# Antibody Fv against a Sphingomonadaceae UPF0033 domain

This site mixes two kinds of chemistry. Methionines, valines and leucines lie along the target's strands and loops with histidines and charged side chains among them, so a binder has to cover a greasy surface without stranding the polar groups. The target was a UPF0033 domain-containing protein from Sphingomonadaceae, and the binder an antibody Fv. Nothing was assayed: all structures and all effects on binding are a model's predictions.

Target: MFVIDARGQPCPWPAVRLARALREAHPMIEIMADDPAAERELTAVAVAAGATIMRLPGELSLLFHVVAPGVVNTSFTPNG

Starting Fv: VH: EVQLVESGGGLVQPGGSLRLSCAASGFTISDRPIHWVRQAPGKGLEWVGLIHQLIGAIIYDPKFQDRATISADNSKNTAYLQMNSLRAEDTAVYYCARLLLNRLRYWGQGTLVTVSS VL: DIQMTQSPSSLSASVGDRVTITCRASRDINNYLNWYQQKPGKAPKVLIYYADKLQEGVPSRFSGSGSGTDYTLTISSLQPEDFATYYCLQAYDPQYTFGQGTKVEIK

Structure prediction before any mutation:
Amino acid sequence: MFVIDARGQPCPWPAVRLARALREAHPMIEIMADDPAAERELTAVAVAAGATIMRLPGELSLLFHVVAPGVVNTSFTPNG
Amino acid sequence: EVQLVESGGGLVQPGGSLRLSCAASGFTISDRPIHWVRQAPGKGLEWVGLIHQLIGAIIYDPKFQDRATISADNSKNTAYLQMNSLRAEDTAVYYCARLLLNRLRYWGQGTLVTVSS
Amino acid sequence: DIQMTQSPSSLSASVGDRVTITCRASRDINNYLNWYQQKPGKAPKVLIYYADKLQEGVPSRFSGSGSGTDYTLTISSLQPEDFATYYCLQAYDPQYTFGQGTKVEIK
């Protein structure tokens, strides 16, 4: 996964970095954030790009996995 | 404490099937990607596949695609690897591992599958 | 899929030696290269992630380097507990791929 460590960054910086990563066509992205508003803003960026975003609970920081459009619903990516 | 315990290994005849279990404790199994990795005796590590329940993805190495099924039962906090049409080259220790921060941080002890007549 | 070519397949070394192990990816993996250590009868243990970041609790004699397709694990001064098999893993593509391993043996 392409990793974005946005801990210590206030909004809008986590969302700006996610938007850039989605334009760079990384198939799956892991992102961490501390700002309480980050979940709402990251979700908005993912939805606008047609990507799937899910929060992974059980961490002190916010942790998300983001899947680019066209990667979801395949049990096998065509090897690249 | 995070723990993974594999079970269900043993002796199987060629052409048989086996379902391996990965029992999780110290976390809810649906909250993290779970990976399966195997190692034939004296050989290297081989990635089999993963389940990521939150995003609804199950991904396999192509060589297992047609005969492996990864699943989970959240009421038992357990992931499974079903292998069908077993051959001698499937003899291996099978591990499950939990992904954390883009690395396989937590591993079980492994369970040995032996495919022999 | 991304192939990982690891070398050497084995090496012999003495306590105190500097050891280097290389791993080459079939395409750019953007530094998403992890290194694992495995001792006989044990599960693998992550040492290095993101090419050069040390996993918590791992001794500082372990270091990683590289970028693009070429990556290196270095043990600066080999200790008795470091005799093991080492694997690289590409963690960029969700279909993970291990290198074939390097066995580090006592000379």

Binder residues are marked VH or VL and numbered sequentially along each chain, not by an antibody scheme. Each mutant was compared with the reference, the best design up to that point.

## CDR-H3 and the target's N-terminal strand

The VH L101R + VL Y50I mutation was predicted to leave affinity about unchanged. VH L101 had rested on target L63, whereas the arginine sat near the like charge of target R7. VL I50 grazed target V3, where the tyrosine had had no stable partner, and VH L99 and N102 stopped packing against target M1. The starting Fv remained the reference.

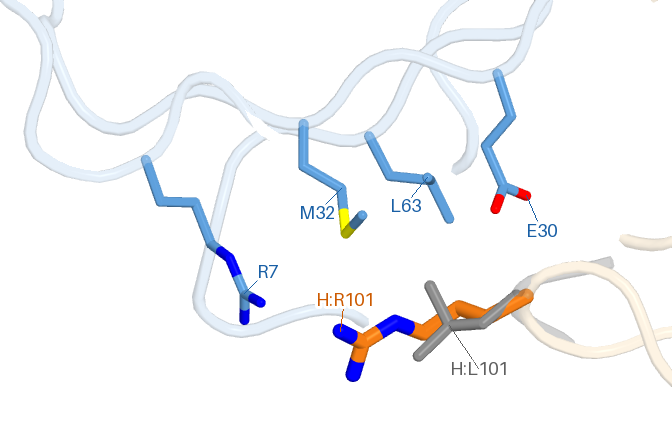
VH L101R with target R7, E30, M32 and L63; in close-ups the old side chain is gray, the new one orange and the target blue. Throughout, dashed lines are the polar contacts of just the one model drawn; a bond that most other predictions lack is treated as absent in the text.

## CDR-H1 and CDR-H2 over the strands

The VH P33N + VH I58L + VL R27Y + VL N30E variant was a far weaker predicted binder than the reference. It could not be placed reliably on the target, so its contacts are unknown. Of the replaced residues, only VH P33 had been firmly engaged, against target H65. Proline also restrains the backbone, so its loss may have loosened CDR-H1.

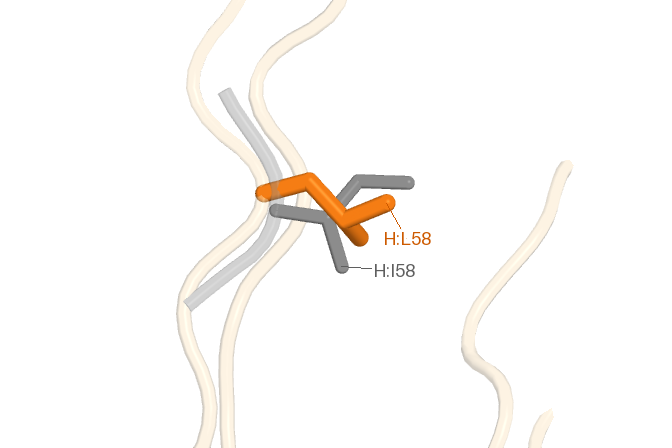
VH I58L, laid onto the earlier design's pose, with no target residue close enough to draw.

The model said VH P33N + VH L54F + VH N102S + VL Q95T greatly weakened the interface. Again no dependable binding mode emerged. Besides the proline, this mutant replaced VH L54, which had covered target M54 and L56, and VH N102, which had hydrogen-bonded to the backbone of target M1 and packed against M1 and V3. Both unplaced mutants shared VH P33N, but neither isolated it.

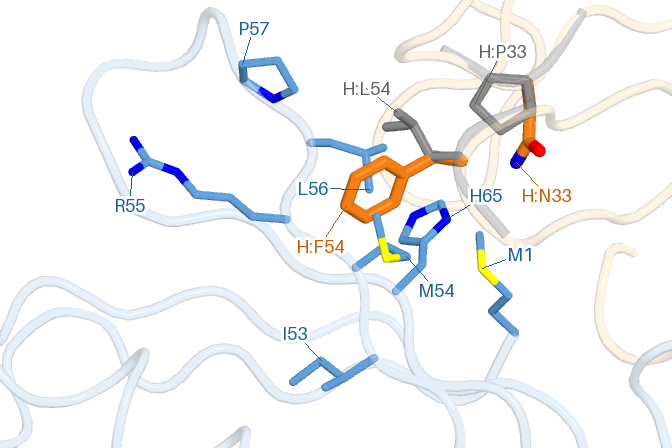
VH L54F and P33N, laid onto the earlier design's pose, with target M1, M54, L56, P57 and H65.

The VH I55M + VL P94I mutation compromised predicted affinity. The Fv shifted, and VH position 55 traded target M54 for M28 while keeping V67. VL I94 held target M28 but not P27, which the proline had also covered. New packing on target F76 apparently did not make up for losses that included the hydrogen bond from VL Y92 to target H26.

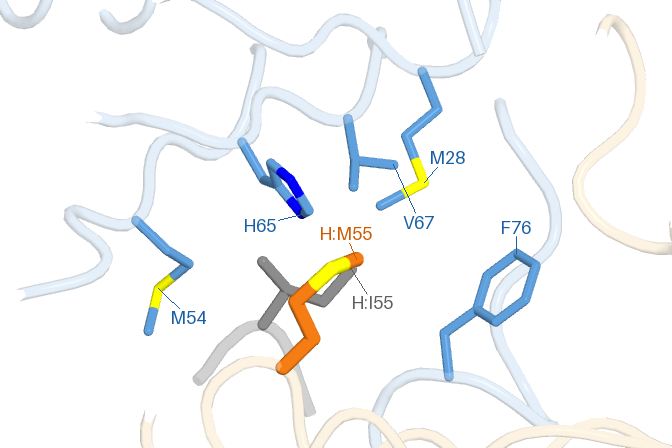
VH I55M with target M28, M54, H65, V67 and F76.

The VH I55M + VH L101R + VH R103Y + VL Y32N variant was a stronger predicted binder and became the reference. The Fv shifted here too. Where isoleucine had reached target M54 and V67, the longer, flexible VH M55 lay across T52, I53, M54, H65, V66 and V67. VH R101 formed a salt bridge with target E30 and packed against V3 and M32, a setting suited to a charge on a long aliphatic stem.

VH Y103 made no lasting contact. VL N32 gave up the tyrosine's grip on target M1, F2 and V3, and VH N102 also loosened from that segment. VH I55M and L101R had each appeared before without a gain, so the benefit probably depended on the combination and its new pose.

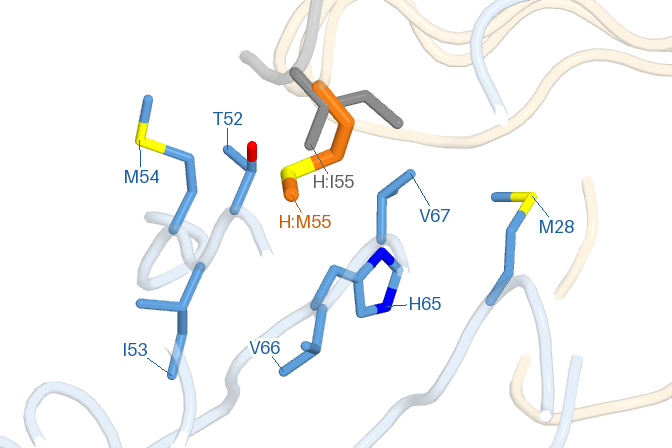
VH I55M with target M28, T52, I53, M54, H65, V66 and V67.

## CDR-L3, the P27 loop and neighboring contacts

According to the model, VH I58R + VH N102T + VL Y92H + VL P94S severely weakened the interface. No trustworthy pose was found. The two VH residues had been only lightly engaged, but VL Y92 and P94 had packed against target H26 and P27. Smaller or more polar side chains may have covered that loop poorly.

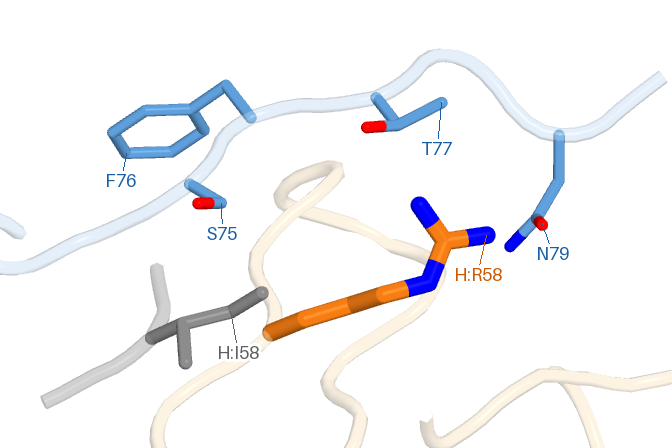
VH I58R with target S75, F76, T77 and N79.

The VH R32F + VH P33F + VL N32D + VL D93L mutation lowered predicted affinity. VH R32 had packed on target L56 and paired with E59, and phenylalanine did neither. In a shifted pose, VH F33 added target M1 and M28 to its H65 contact, VL D32 met V3, and VL position 93 moved from P27 to P78. VH H52 lost its hydrogen bond to target H65. The extra hydrophobic contact seemingly could not replace the polar anchors.

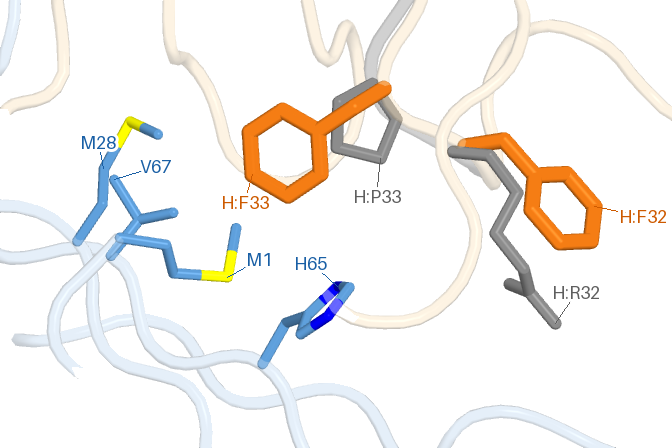
VH P33F and R32F, with the old binder laid onto the new pose, beside target M1, M28, H65 and V67.

The VH N102I + VL D93L variant was expected to bind far more weakly than the reference. The model could not settle on a complex. VH N102 had only brushed target M1 and V3, and VL D93 had lain against P27. VL D93L had been compatible with a pose in the previous mutant, which casts some suspicion on the branched, nonpolar VH I102, although the accompanying swaps differed.

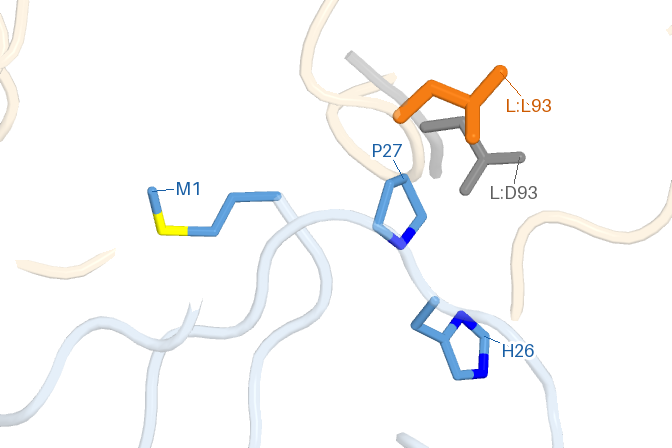
VL D93L with target M1, H26 and P27.

## The target's C-terminal segment and the central contacts

The model said VH A57L + VL N30T strengthened the interface, and this mutant became the reference. VH A57 had touched target V67, while the larger leucine packed on N73. Nearby, the VH G56 backbone hydrogen-bonded to target N73, and VH I51 and Q53 met F76. VL T30 settled against target H26, where the asparagine had only skimmed F2. Some packing on target M28 and H65 was lost. Engaging the C-terminal segment plausibly helped, but the two swaps were not separated.

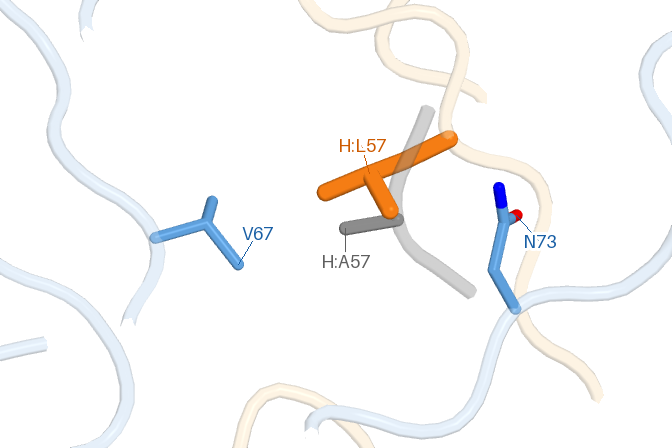
VH A57L with target V67 and N73.

The VH D31W + VH R32Q + VH P33E + VL P94I mutation sharply reduced predicted affinity. No reliable pose remained. VH D31 had packed on target P57 and VH P33 on H65, while VH R32 had lain on L56, hydrogen-bonded to the P57 backbone and paired with E59. Removing that positive charge and adding a negative one probably suited the acidic loop badly. VL P94 had covered target P27 and M28, and its swap could not be judged here.

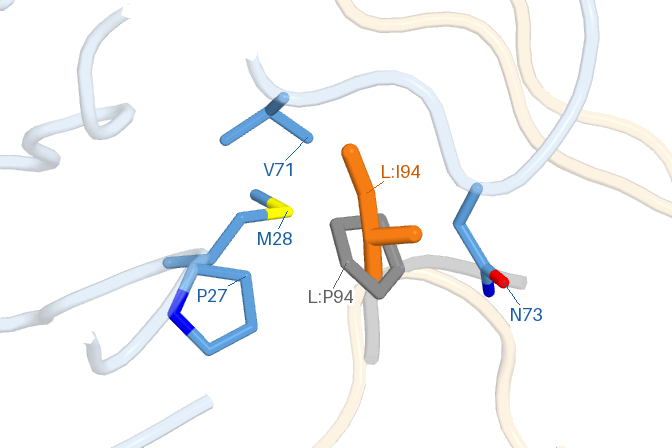
VL P94I with target P27, M28, V71 and N73.

The VH L57K + VH L99W variant was a much weaker binder in the prediction. VH K57 left the leucine's place on target N73, packing on V72 and hydrogen-bonding to S75. VH W99 pressed on target M1, which leucine had scarcely reached. Meanwhile the backbones of VH G56 and I58 lost their hydrogen bonds to target N73, and VH R101 came close to R7. These indirect changes may have outweighed the new contacts.

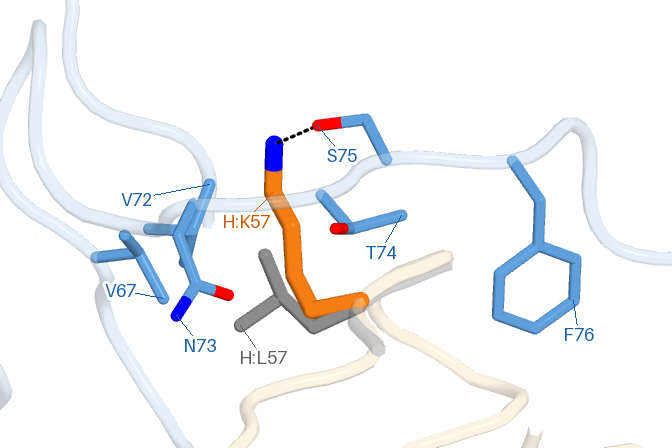
VH L57K with target V67, V72, N73, T74, S75 and F76.

In the model, VH H52Q + VH R101K greatly weakened the interface. Both swaps look mild, yet VH Q52 lost the histidine's hydrogen bond to target H65, and VH K101 neither bridged to E30 nor packed properly on V3 and M32. Packing on target F76 also fell away. Charge alone appeared insufficient at VH 101, perhaps because lysine lacks arginine's reach and broad guanidinium group, though the other swap may share responsibility.

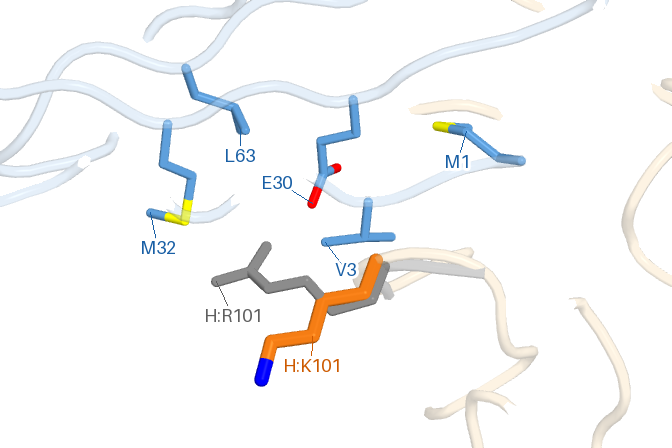
VH R101K with target M1, V3, E30, M32 and L63.

The VH I58T + VL Y92L mutation compromised computed affinity. VH T58 kept the backbone hydrogen bonds to target N73 and T74, but packed on S75 instead of the aromatic F76. VL Y92 had hydrogen-bonded to the backbone of target A25 and covered P27, whereas leucine, with no hydroxyl, made only glancing contact with M1 and H26. VL T30 also left target H26, and VH R101 approached R7. Either swap could have been costly.

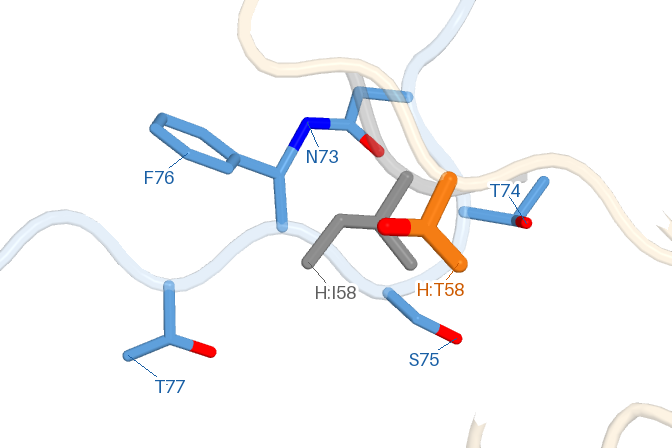
VH I58T with target N73, T74, S75, F76 and T77.

## Around target V3, M28 and E30

The VH R101E + VL Y92W variant was a weaker predicted binder than the reference. Reversing the charge removed the salt bridge to target E30 and the packing on V3 and M32, as would be expected of one acid facing another. VL W92 still covered target P27 but lacked the tyrosine's hydrogen bond to A25. VH I51 and Q53 also came off target F76.

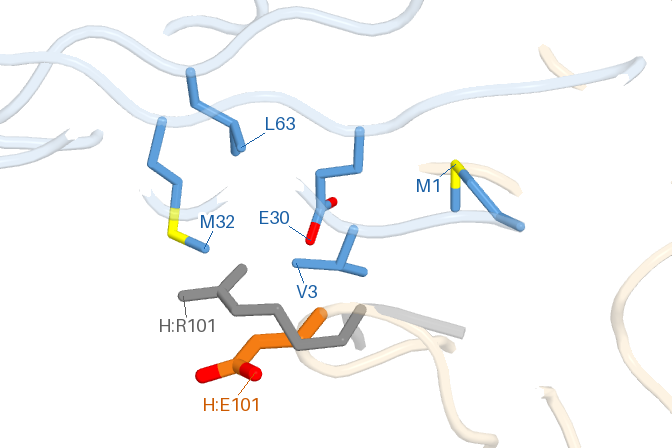
VH R101E with target M1, V3, E30, M32 and L63.

The model said VL Y50I + VL P94I strengthened the interface, and the pair was carried into the reference. VL position 50 moved from target F2 to V3, and VL I94 kept M28 while exchanging P27 for V71, so both isoleucines found nonpolar partners. VH N102 regained its hydrogen bond to the target M1 backbone and its packing on V3, although some contacts with N73 and F76 were lost. Both swaps had appeared in mutants that brought no gain, suggesting that their value depended on their surroundings.

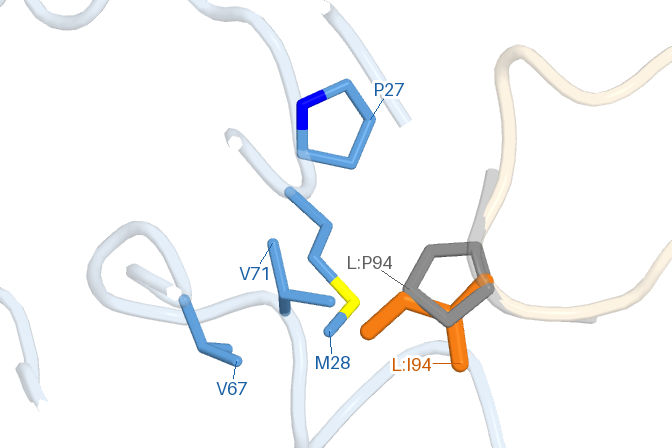
VL P94I with target P27, M28, V67 and V71.

The VH R32K + VH P33E + VH N102F + VL I50L mutation was predicted to cut affinity drastically. The Fv could not be positioned with confidence. The replaced residues had held target L56, P57 and E59 (VH R32), H65 (VH P33), M1 and V3 (VH N102) and V3 again (VL I50). With so many supports changed at once, no single cause could be assigned.

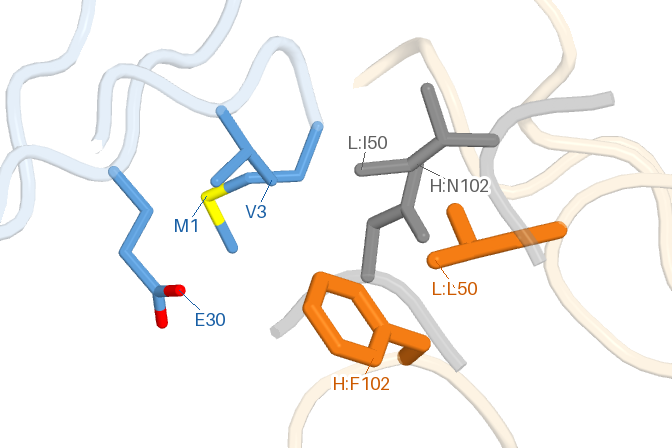
VH N102F and VL I50L with target M1, V3 and E30.

The VH R101L + VL T30D variant was modelled as a weaker binder than the reference. VH L101 preserved packing on target V3 and M32 but could not pair with E30. VL D30 stayed on target H26 and added a hydrogen bond to it, but brought its charge near E24. The lost salt bridge and the new repulsion were both plausible costs.

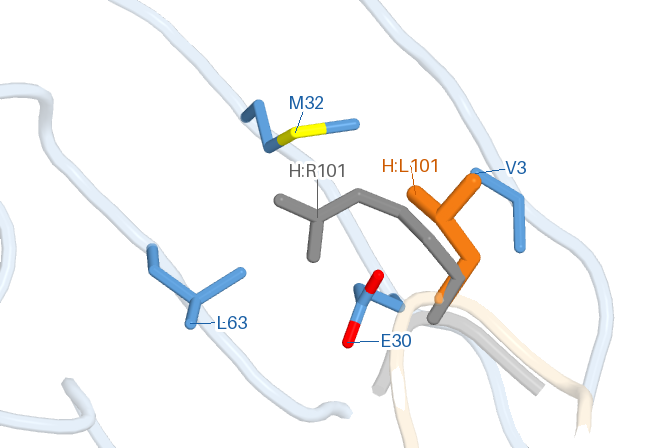
VH R101L with target V3, E30, M32 and L63.

## The interface as a whole

The best design carried VH I55M + A57L + L101R + R103Y and VL N30T + Y32N + Y50I + P94I. It was predicted to bind far better than the starting Fv, with a confidently modelled interface.

Best Fv: VH: EVQLVESGGGLVQPGGSLRLSCAASGFTISDRPIHWVRQAPGKGLEWVGLIHQLMGLIIYDPKFQDRATISADNSKNTAYLQMNSLRAEDTAVYYCARLLRNYLRYWGQGTLVTVSS VL: DIQMTQSPSSLSASVGDRVTITCRASRDITNNLNWYQQKPGKAPKVLIYIADKLQEGVPSRFSGSGSGTDYTLTISSLQPEDFATYYCLQAYDIQYTFGQGTKVEIK

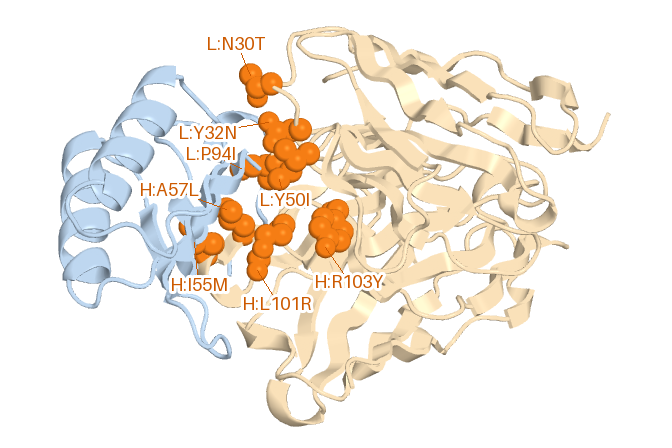
The whole final complex, with the target pale blue, the binder pale orange and side chains that differ from the start as orange spheres.

The predictions favored hydrophobic coverage held in place by well-aimed polar groups, although every swap was judged in combination. On the nonpolar side, they favored a flexible methionine at VH 55 across target T52, M54, H65 and V67, leucine at VH 54 on L56, and isoleucines at VL 50 and 94 for V3, M28 and V71. The target's H26–P27 loop suited a small neutral residue at VL 30 and tyrosine at VL 92.

On the polar side, they favored arginines at VH 32 and VH 101 for target E59 and E30, and histidine at VH 52 for H65. The backbone of target M1 was held by the VH N102 side chain and the VL A91 backbone.

The predictions argued against replacing VH P33 or N102, since every mutant that did so fared worse, usually with no reliable pose. They also disfavored exchanging either arginine, even for lysine, and bringing like charges near target R7, E24 or E30.